Researcher: A lone tryptophan marks this site on a bacterial MaoC-like domain-containing protein, on a strand beside a largely nonpolar helical surface. The starting minibinder has 77 residues, with three helices and a short strand.

Target: MADATLLTNAPVGAALPERTYGPITRTVLALFAGASGDHNPIHINIDFAKRAGMDDVFAHGMLSMAYLARYVQNFADASALRSWNVRFVAITPVNTSLICSATVASRDAGAVKLALRARTPDGVETLAGEAIISLEEAPGAPA

Starting binder: MISLEYLKKISSLSSFGNTTLNLDLKDPDDRFVINFALAAGEIVKEVEGEDISFEEYERLSKEIREKAKEYAKRFKR

Backbone model:
């Protein structure tokens, strides 16, 4: 269950609590490849990734986004999500943790816009985005 | 109509940096992408940090897709 109290009261410029996820293991990558149907070997086959010039396989960008979406759910039910955009800034290495954060970019009586970020523990920003979240209760929202 | 082909296309576009994804959450295909992300984020926690059996892997893969469909039923706008 999301804790909407934080969004209800947070002023523009406020930082919401950060969350750390992962590590994003090779098993997680395998599960996501199977579930999404995105079997690009750059995310699976270490030898392929190294031939392509990478140190190792890395996460699908959409898996990194999945963690950011999970982060937002701490503050808002999925039914309250009105808009979503993200830019895939840098790769998310295998076995990293991912630190998700948000600030209140703007608000009005009915909605809050969050500026969303994800970064690795060594400070590399991997995702930057925005979500607009309704402050009005959505009819039929699950408990 | 929910499309796994759309999901695969969107996922492949996100593989490298300098790509922006803008989802129109009134579009059912775009809504499914975010629903899939939510379901995936919730379920991958079950496997972080350890190996699992093939049977468990298969179950969790199906569960992500099913949970994404559940999220789709919850949205009106």
């Amino acid at each position: 269950m999301a804790d909407a109290t934080l969004l209800t009261n947070a002023p523009v410029g406020a930082a919401l609590p950060e969350r750390t996820y992962g590590p994003i293991t090779r098993t997680v990558l395998a599960l996501f490849a199977g579930a999404s149907g995105d079997h690009n070997p750059i995310h699976i086959n270490i030898d392929f990734a190294k031939r392509a010039g990478m140190d190792d396989v890395f996460a699908h960008g959409m898996l990194s986004m999945a963690y950011l979406a999970r982060y937002v759910q701490n503050f808002a039910d999925a039914s309250a999500l009105r808009s979503w955009n993200v830019r895939f800034v840098a790769i998310t290495p295998v076995n990293t943790s991912l630190i998700c954060s948000a600030t209140v970019a703007s608000r009005d009586a009915g909605a809050v816009k969050l500026a969303l970020r994800a970064r690795t523990p060594d400070g590399v920003e991997t995702l930057a985005g925005e979500a607009i979240i309704s402050l009005e209760e959505a009819p039929g929202a699950p408990a | 109509m929910i499309s796994l082909e759309y999901l695969k296309k969107i996922s492949s576009l996100s593989s490298f940096g300098n790509t922006t994804l803008n989802l129109d959450l009134k579009d059912p295909d775009d809504r499914f992408v975010i629903n899939f992300a939510l379901a995936a984020g919730e379920i991958v926690k079950e496997v972080e940090g350890e190996d699992i059996s093939f049977e468990e892997y298969e179950r969790l893969s199906k569960e992500i897709r099913e949970k994404a469909k559940e999220y789709a039923k919850r949205f009106k706008r």

How do they meet?

Modeller: The binder's strand pairs with the target strand carrying Trp84, while its helices cover the neighbouring surface. Nothing here comes from an experiment: structures and binding effects alike are computed. Each round makes substitutions in the working design, the best binder so far.

Researcher: Take L21V. In the binder's strand, Leu21 rests against target Met65 and Phe88 and shares a backbone hydrogen bond with Val86.

Modeller: The modelled interaction is about as strong, so the starting design stays. Valine loses Met65 but keeps the other two partners, suggesting that leucine's extra reach matters little.

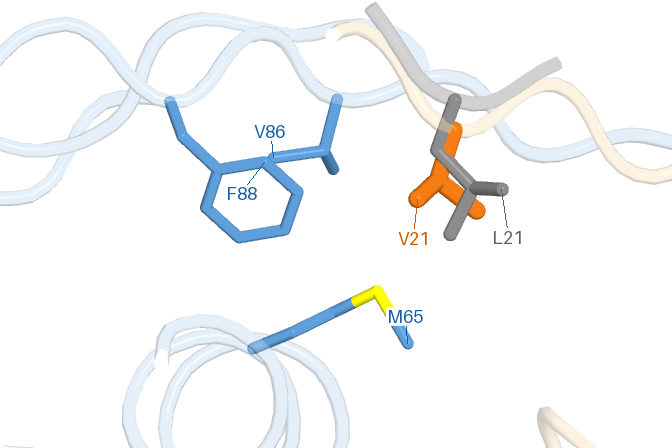
L21V with target Met65, Val86 and Phe88; the old side chain is gray, the new one orange and target residues blue. Dashes in these pictures mark polar contacts in a single prediction; a bond that most other predictions lack is treated as absent in the text.

Researcher: What about V33N/E48F? Val33, in helix 2, grazes target Met62 and Met65. Loop residue Glu48 touches target Gly22 and hydrogen-bonds to Tyr67.

Modeller: The modelled interface deteriorates sharply, and the pair is dropped. No reliable placement emerges, so there are no new contacts to read. A polar group near the methionines or the loss of glutamate could be responsible.

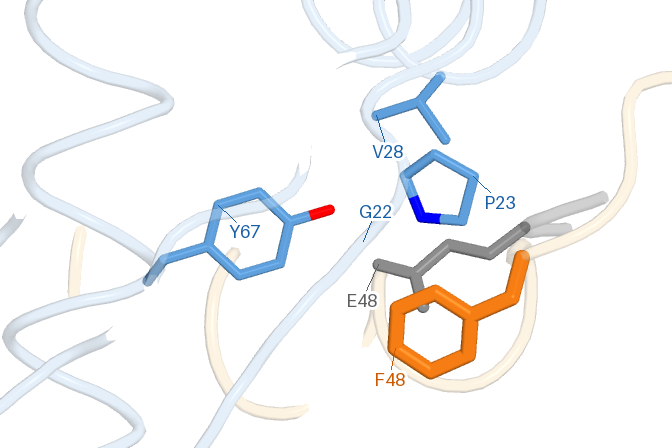
E48F with target Gly22, Pro23, Val28 and Tyr67.

Researcher: And L38A/E42S, both in helix 2? Leu38 lies against target Ala69 and Gln73, while Glu42 brushes target Arg70.

Modeller: The modelled interaction gets much stronger, and this becomes the working design. Ala38 keeps target Ala69, and Ser42 hydrogen-bonds to target Arg70. Smaller side chains may let the helix settle better, though neither substitution can be credited alone.

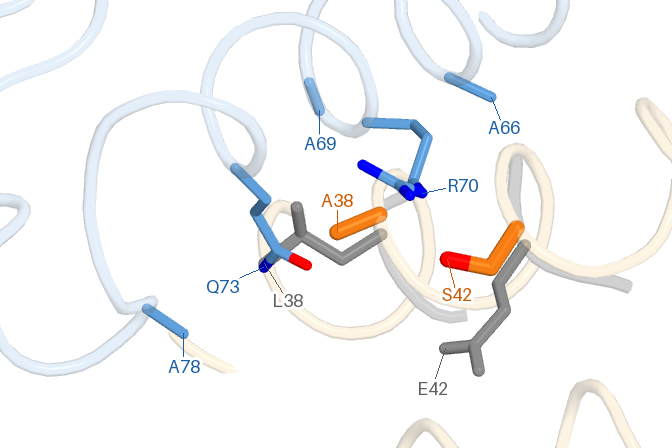
L38A/E42S with target Ala66, Ala69, Arg70, Gln73 and Ala78.

Researcher: In the same helix, what does A40I/G41A do? Ala40 contacts target Phe32, and Gly41 only skims target Ala66, Tyr67 and Arg70.

Modeller: The pair is predicted to stabilize the complex and is carried forward. Ile40 reaches target Ala35 as well as Phe32, and Ala41 sits against the residues glycine skimmed. The added nonpolar bulk probably fills spare room, and alanine also favors a helix more than glycine does.

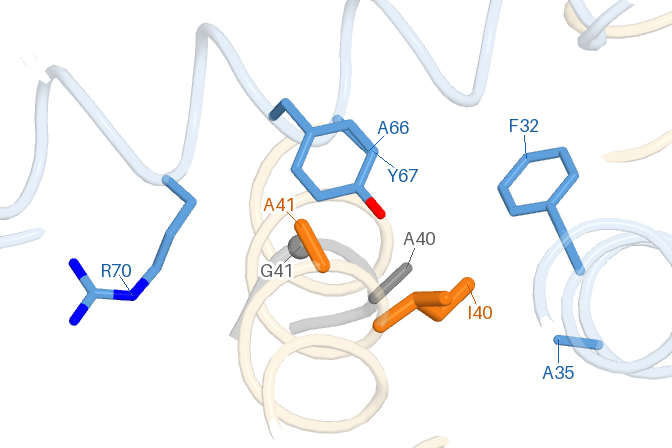
A40I/G41A with target Phe32, Ala35, Ala66, Tyr67 and Arg70.

Researcher: How does S11T fare? Ser11, in helix 1, touches target Asp38 and Met62 and hydrogen-bonds to the aspartate.

Modeller: The modelled interaction gets much weaker, so serine stays. Threonine touches both residues but loses the hydrogen bond. Its extra methyl group may keep the hydroxyl from pointing at the carboxylate.

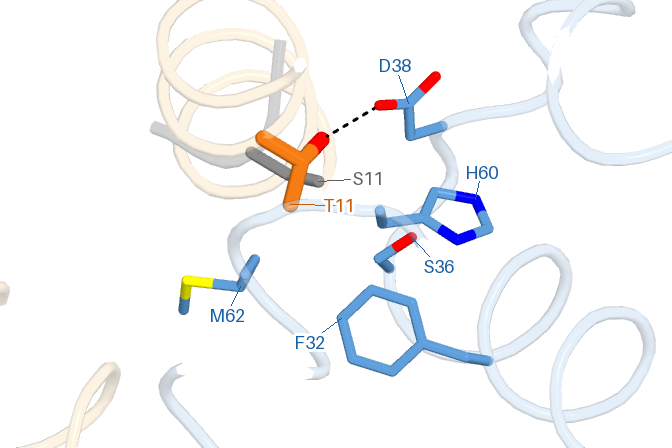
S11T with target Phe32, Ser36, Asp38, His60 and Met62.

Researcher: Then A41G/E58I? Ala41 sits against target Ala66, Tyr67 and Arg70, and Glu58, in helix 3, has no lasting target contact.

Modeller: This is predicted to destabilize the complex greatly and is discarded. Gly41 hardly reaches those residues, and Ile58 finds no steady partner. Losing the methyl group is a plausible cause, but an effect of Ile58 on the binder itself cannot be excluded.

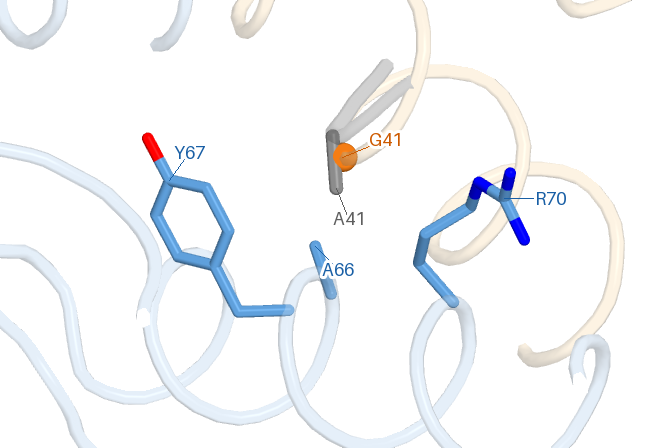
A41G with target Ala66, Tyr67 and Arg70.

Researcher: What of S15T/L60I? Loop residue Ser15 has no regular partner, and Leu60, in helix 3, leans on target Leu31.

Modeller: The modelled interface is about as good as before, and neither is adopted. Thr15 picks up target Phe58 and Ile60 keeps target Leu31, so an added contact need not bring a gain.

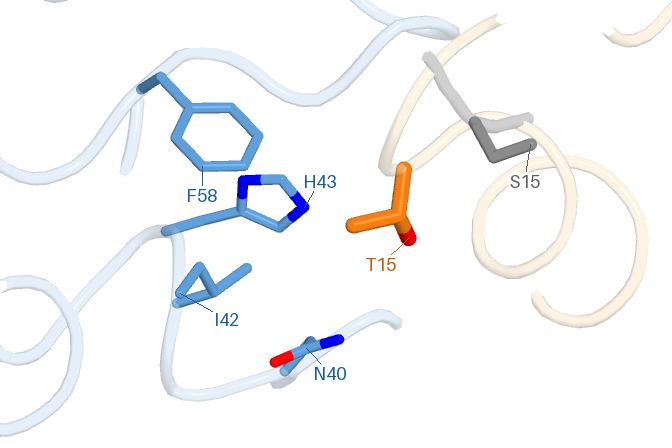
S15T with target Asn40, Ile42, His43 and Phe58.

Researcher: And I10V/L23Y? Ile10, in helix 1, touches target Met62. Strand residue Leu23 lies against target Trp84 and pairs with its backbone.

Modeller: The modelled interaction gets weaker, so both are left behind. Those contacts survive, and Tyr23 adds target Met65. However, binder Leu21 loses that methionine, and binder Ile34 loses target Ala69 and Leu81, so the ring may be crowding its neighbours.

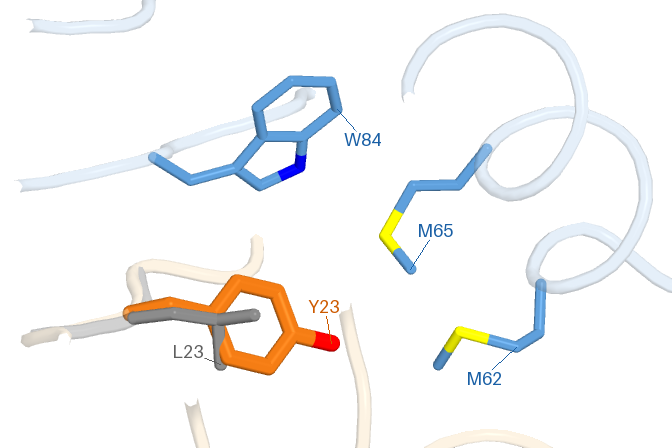
L23Y with target Met62, Met65 and Trp84.

Researcher: What happens with V44L? Val44, in helix 2, contacts target Val28 and Leu31.

Modeller: Predicted stability hardly moves, and valine remains. Leucine keeps Leu31 and trades Val28 for Phe32, apparently an even exchange of nonpolar contacts.

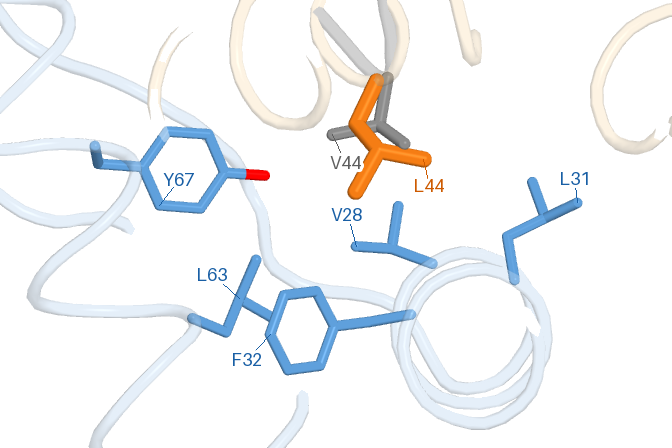
V44L with target Val28, Leu31, Phe32, Leu63 and Tyr67.

Researcher: Consider L23V/Y57I. Leu23 has its side-chain and backbone contacts with target Trp84, and Tyr57, in helix 3, covers target Thr27, Ala30 and Leu31.

Modeller: The modelled interface deteriorates severely, and the working design stands. The binder has no dependable bound position, so contacts cannot explain this. Both replacements are smaller and branch near the backbone, and either might fit poorly.

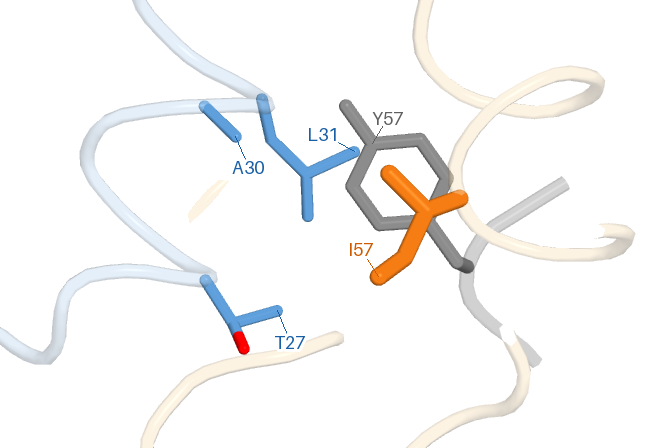
Y57I with target Thr27, Ala30 and Leu31.

Researcher: How about S14V/N22Y? Loop residue Ser14 touches target Gly61 and Phe88 and hydrogen-bonds to the backbone of Met62. Strand residue Asn22 meets target Asn85.

Modeller: The modelled interface improves, and both join the working design. Val14 gives up the hydrogen bond but nestles against all three target residues, while Tyr22 keeps target Asn85. Valine may suit that nonpolar patch, and tyrosine favors strands, but their contributions are not separated.

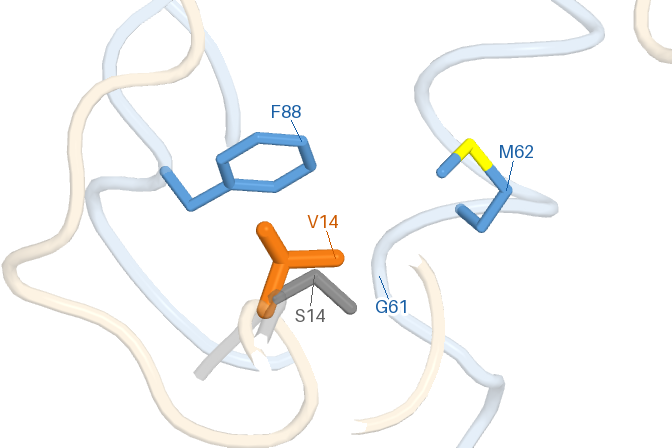
S14V with target Gly61, Met62 and Phe88.

Researcher: And L25Y/N35F? Loop residue Leu25 lies along target Leu81, Arg82 and Ser83, with a backbone hydrogen bond to Arg82. Asn35, in helix 2, grazes target Gln73 and Ala78.

Modeller: The pair is predicted to destabilize the complex substantially and is dropped. Phe35 gains packing against target Ala78 and Leu81, but Tyr25 loses target Ser83 and the backbone bond. Two large rings near one another may push the loop out of place.

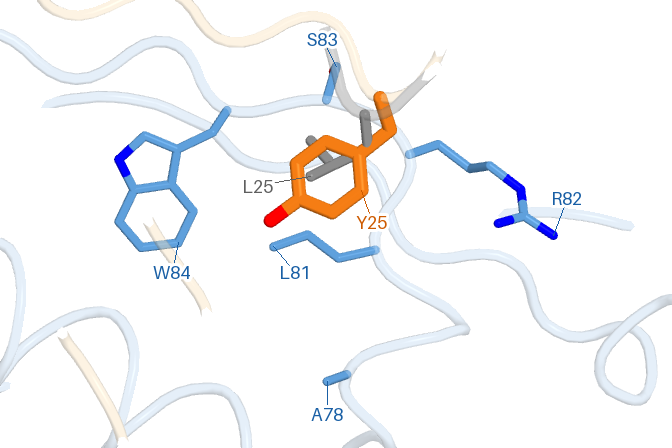
L25Y with target Ala78, Leu81, Arg82, Ser83 and Trp84.

Researcher: What does I10F/L23I do? Ile10 rests on target Met62, and Leu23 on target Trp84.

Modeller: The modelled interaction gets far weaker, and neither is kept. There is no trustworthy arrangement to inspect. Every replacement of Leu23 has accompanied a setback, hinting that its shape matters, although each came with another substitution.

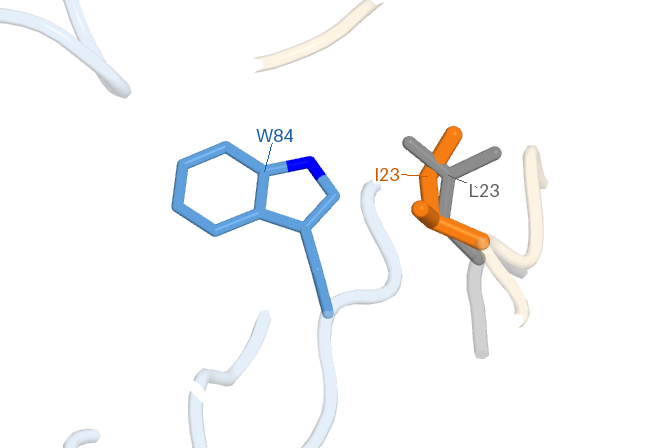
L23I with target Trp84.

Researcher: Then I34L/E50K? Ile34, in helix 2, contacts target Met65, Ala69, Leu81 and Trp84. Loop residue Glu50 touches target Thr25 and Arg26, and hydrogen-bonds to Arg26 and Thr27.

Modeller: The modelled interface deteriorates, so the working design is unchanged. Leu34 loses target Met65 and Leu81, and Lys50 holds no steady contact. Lysine cannot accept hydrogen bonds as glutamate does, so either altered packing or lost bonding could explain it.

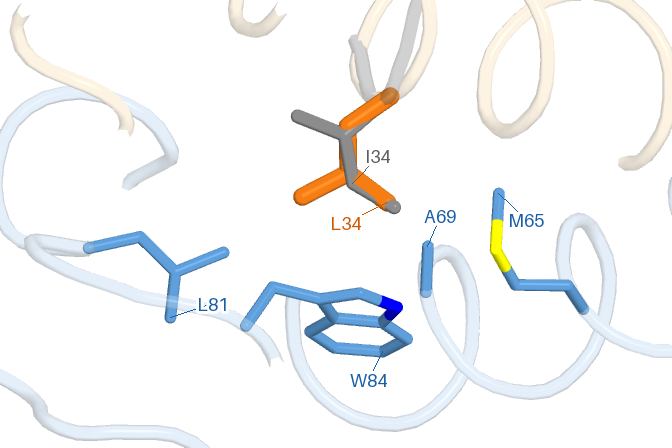
I34L with target Met65, Ala69, Leu81 and Trp84.

Researcher: What about S42K? In the working design, Ser42 now only brushes target Arg70.

Modeller: Lysine is predicted to stabilize the complex and is retained. It lies along target Arg70 and Gln73 and hydrogen-bonds to the glutamine, so its reach seems to outweigh the nearby positive charge. Farther away, binder loop residue Phe16 gains target Gly61, Phe88 and Ala90, which may also contribute.

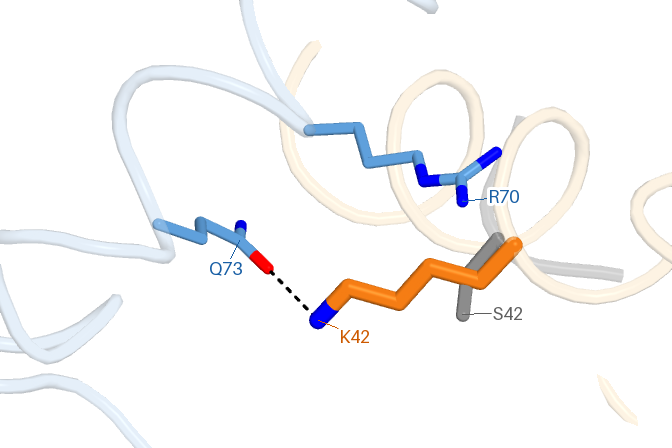
S42K with target Arg70 and Gln73.

Researcher: And K8R/T19G? Lys8, in helix 1, touches target Gly37. Strand residue Thr19 rests on target Phe88 and pairs with its backbone.

Modeller: The modelled interaction gets weaker, and the pair is set aside. Arg8 keeps its contact, while Gly19 keeps only the backbone bond. Binder Phe16 also loses its recent gains, perhaps because glycine loosens the start of the strand.

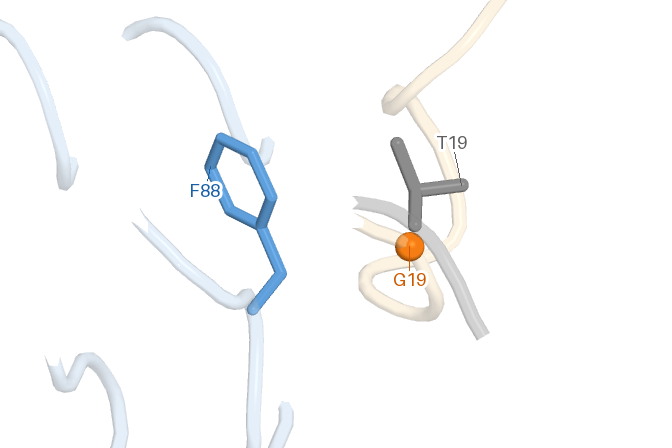
T19G with target Phe88.

Researcher: How does N18E/A68K fare? Loop residue Asn18 scarcely reaches target Phe88, and Ala68, in helix 3, has no consistent partner.

Modeller: The modelled interface deteriorates markedly, so neither stays. Glu18 makes a backbone hydrogen bond with target Phe88, and Lys68 bonds to the backbone of target Ala35. Yet binder Phe16 again loses target Gly61, Phe88 and Ala90, which may cost more than the new bonds provide.

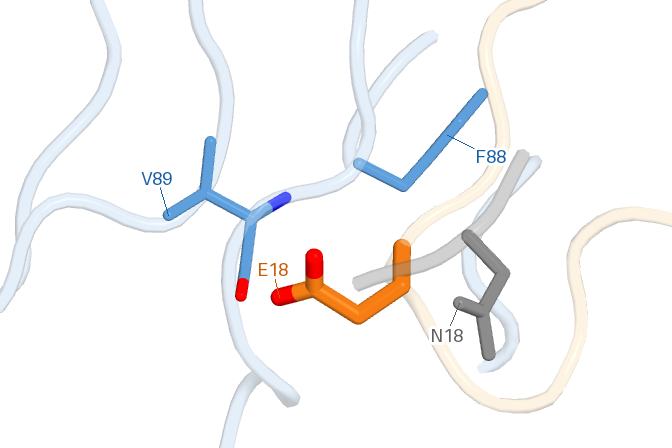
N18E with target Phe88 and Val89.

Researcher: What of I34L/K45N, both in helix 2? Ile34 contacts target Met65, Ala69, Leu81 and Trp84, and Lys45 sits near the like charge of target Arg70.

Modeller: The modelled interaction gets much weaker, and both are discarded. Asn45 touches target Tyr67 and bonds to the backbone of Gly22. But Leu34 again misses target Leu81, and binder Phe16 loses the same packing as before. Those losses may outweigh any relief from repulsion.

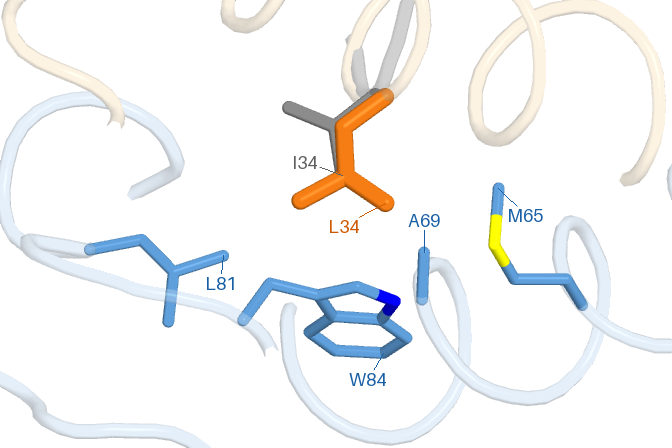
I34L with target Met65, Ala69, Leu81 and Trp84.

Researcher: Which design is best overall?

Modeller: The working design from the S42K round. Relative to the start it carries S14V/N22Y/L38A/A40I/G41A/E42K. Its modelled interaction is much stronger, and its interface is predicted with confidence.

Final binder: MISLEYLKKISSLVSFGNTTLYLDLKDPDDRFVINFAAAIAKIVKEVEGEDISFEEYERLSKEIREKAKEYAKRFKR

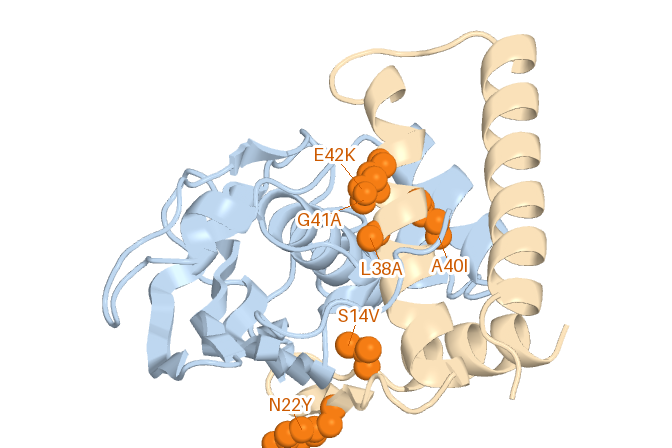
The final complex, with the target pale blue, the binder pale orange and side chains that differ from the start as orange spheres.

Researcher: So what does this target want from a binder?

Modeller: The predictions favor a strand paired with the backbone of target Trp84, Val86 and Phe88, with binder Leu23 and Ile34 against the tryptophan and Leu25 alongside. Around target Gly61 and Phe88 they favor nonpolar packing from binder Val14 and Phe16. Target Asp38 is best served by serine at binder position 11.

Along binder helix 2, they favor alanines at 38 and 41, isoleucine at 40 against target Phe32, and a lysine at 42 that reaches target Gln73. In helix 3, binder Tyr57 and Leu60 cover target Leu31. Binder positions 21, 44 and 60 tolerate the similar aliphatic side chains tried.

The predictions argue against threonine at binder position 11. Less certainly, because these substitutions came in pairs, they also discourage glycine at 19 or 41, large rings at 25 and 35, and replacing binder Leu23, Ile34, Glu48, Glu50 or Tyr57. Overall, they favor filling small gaps while preserving the strand pairing and the nonpolar packing around it.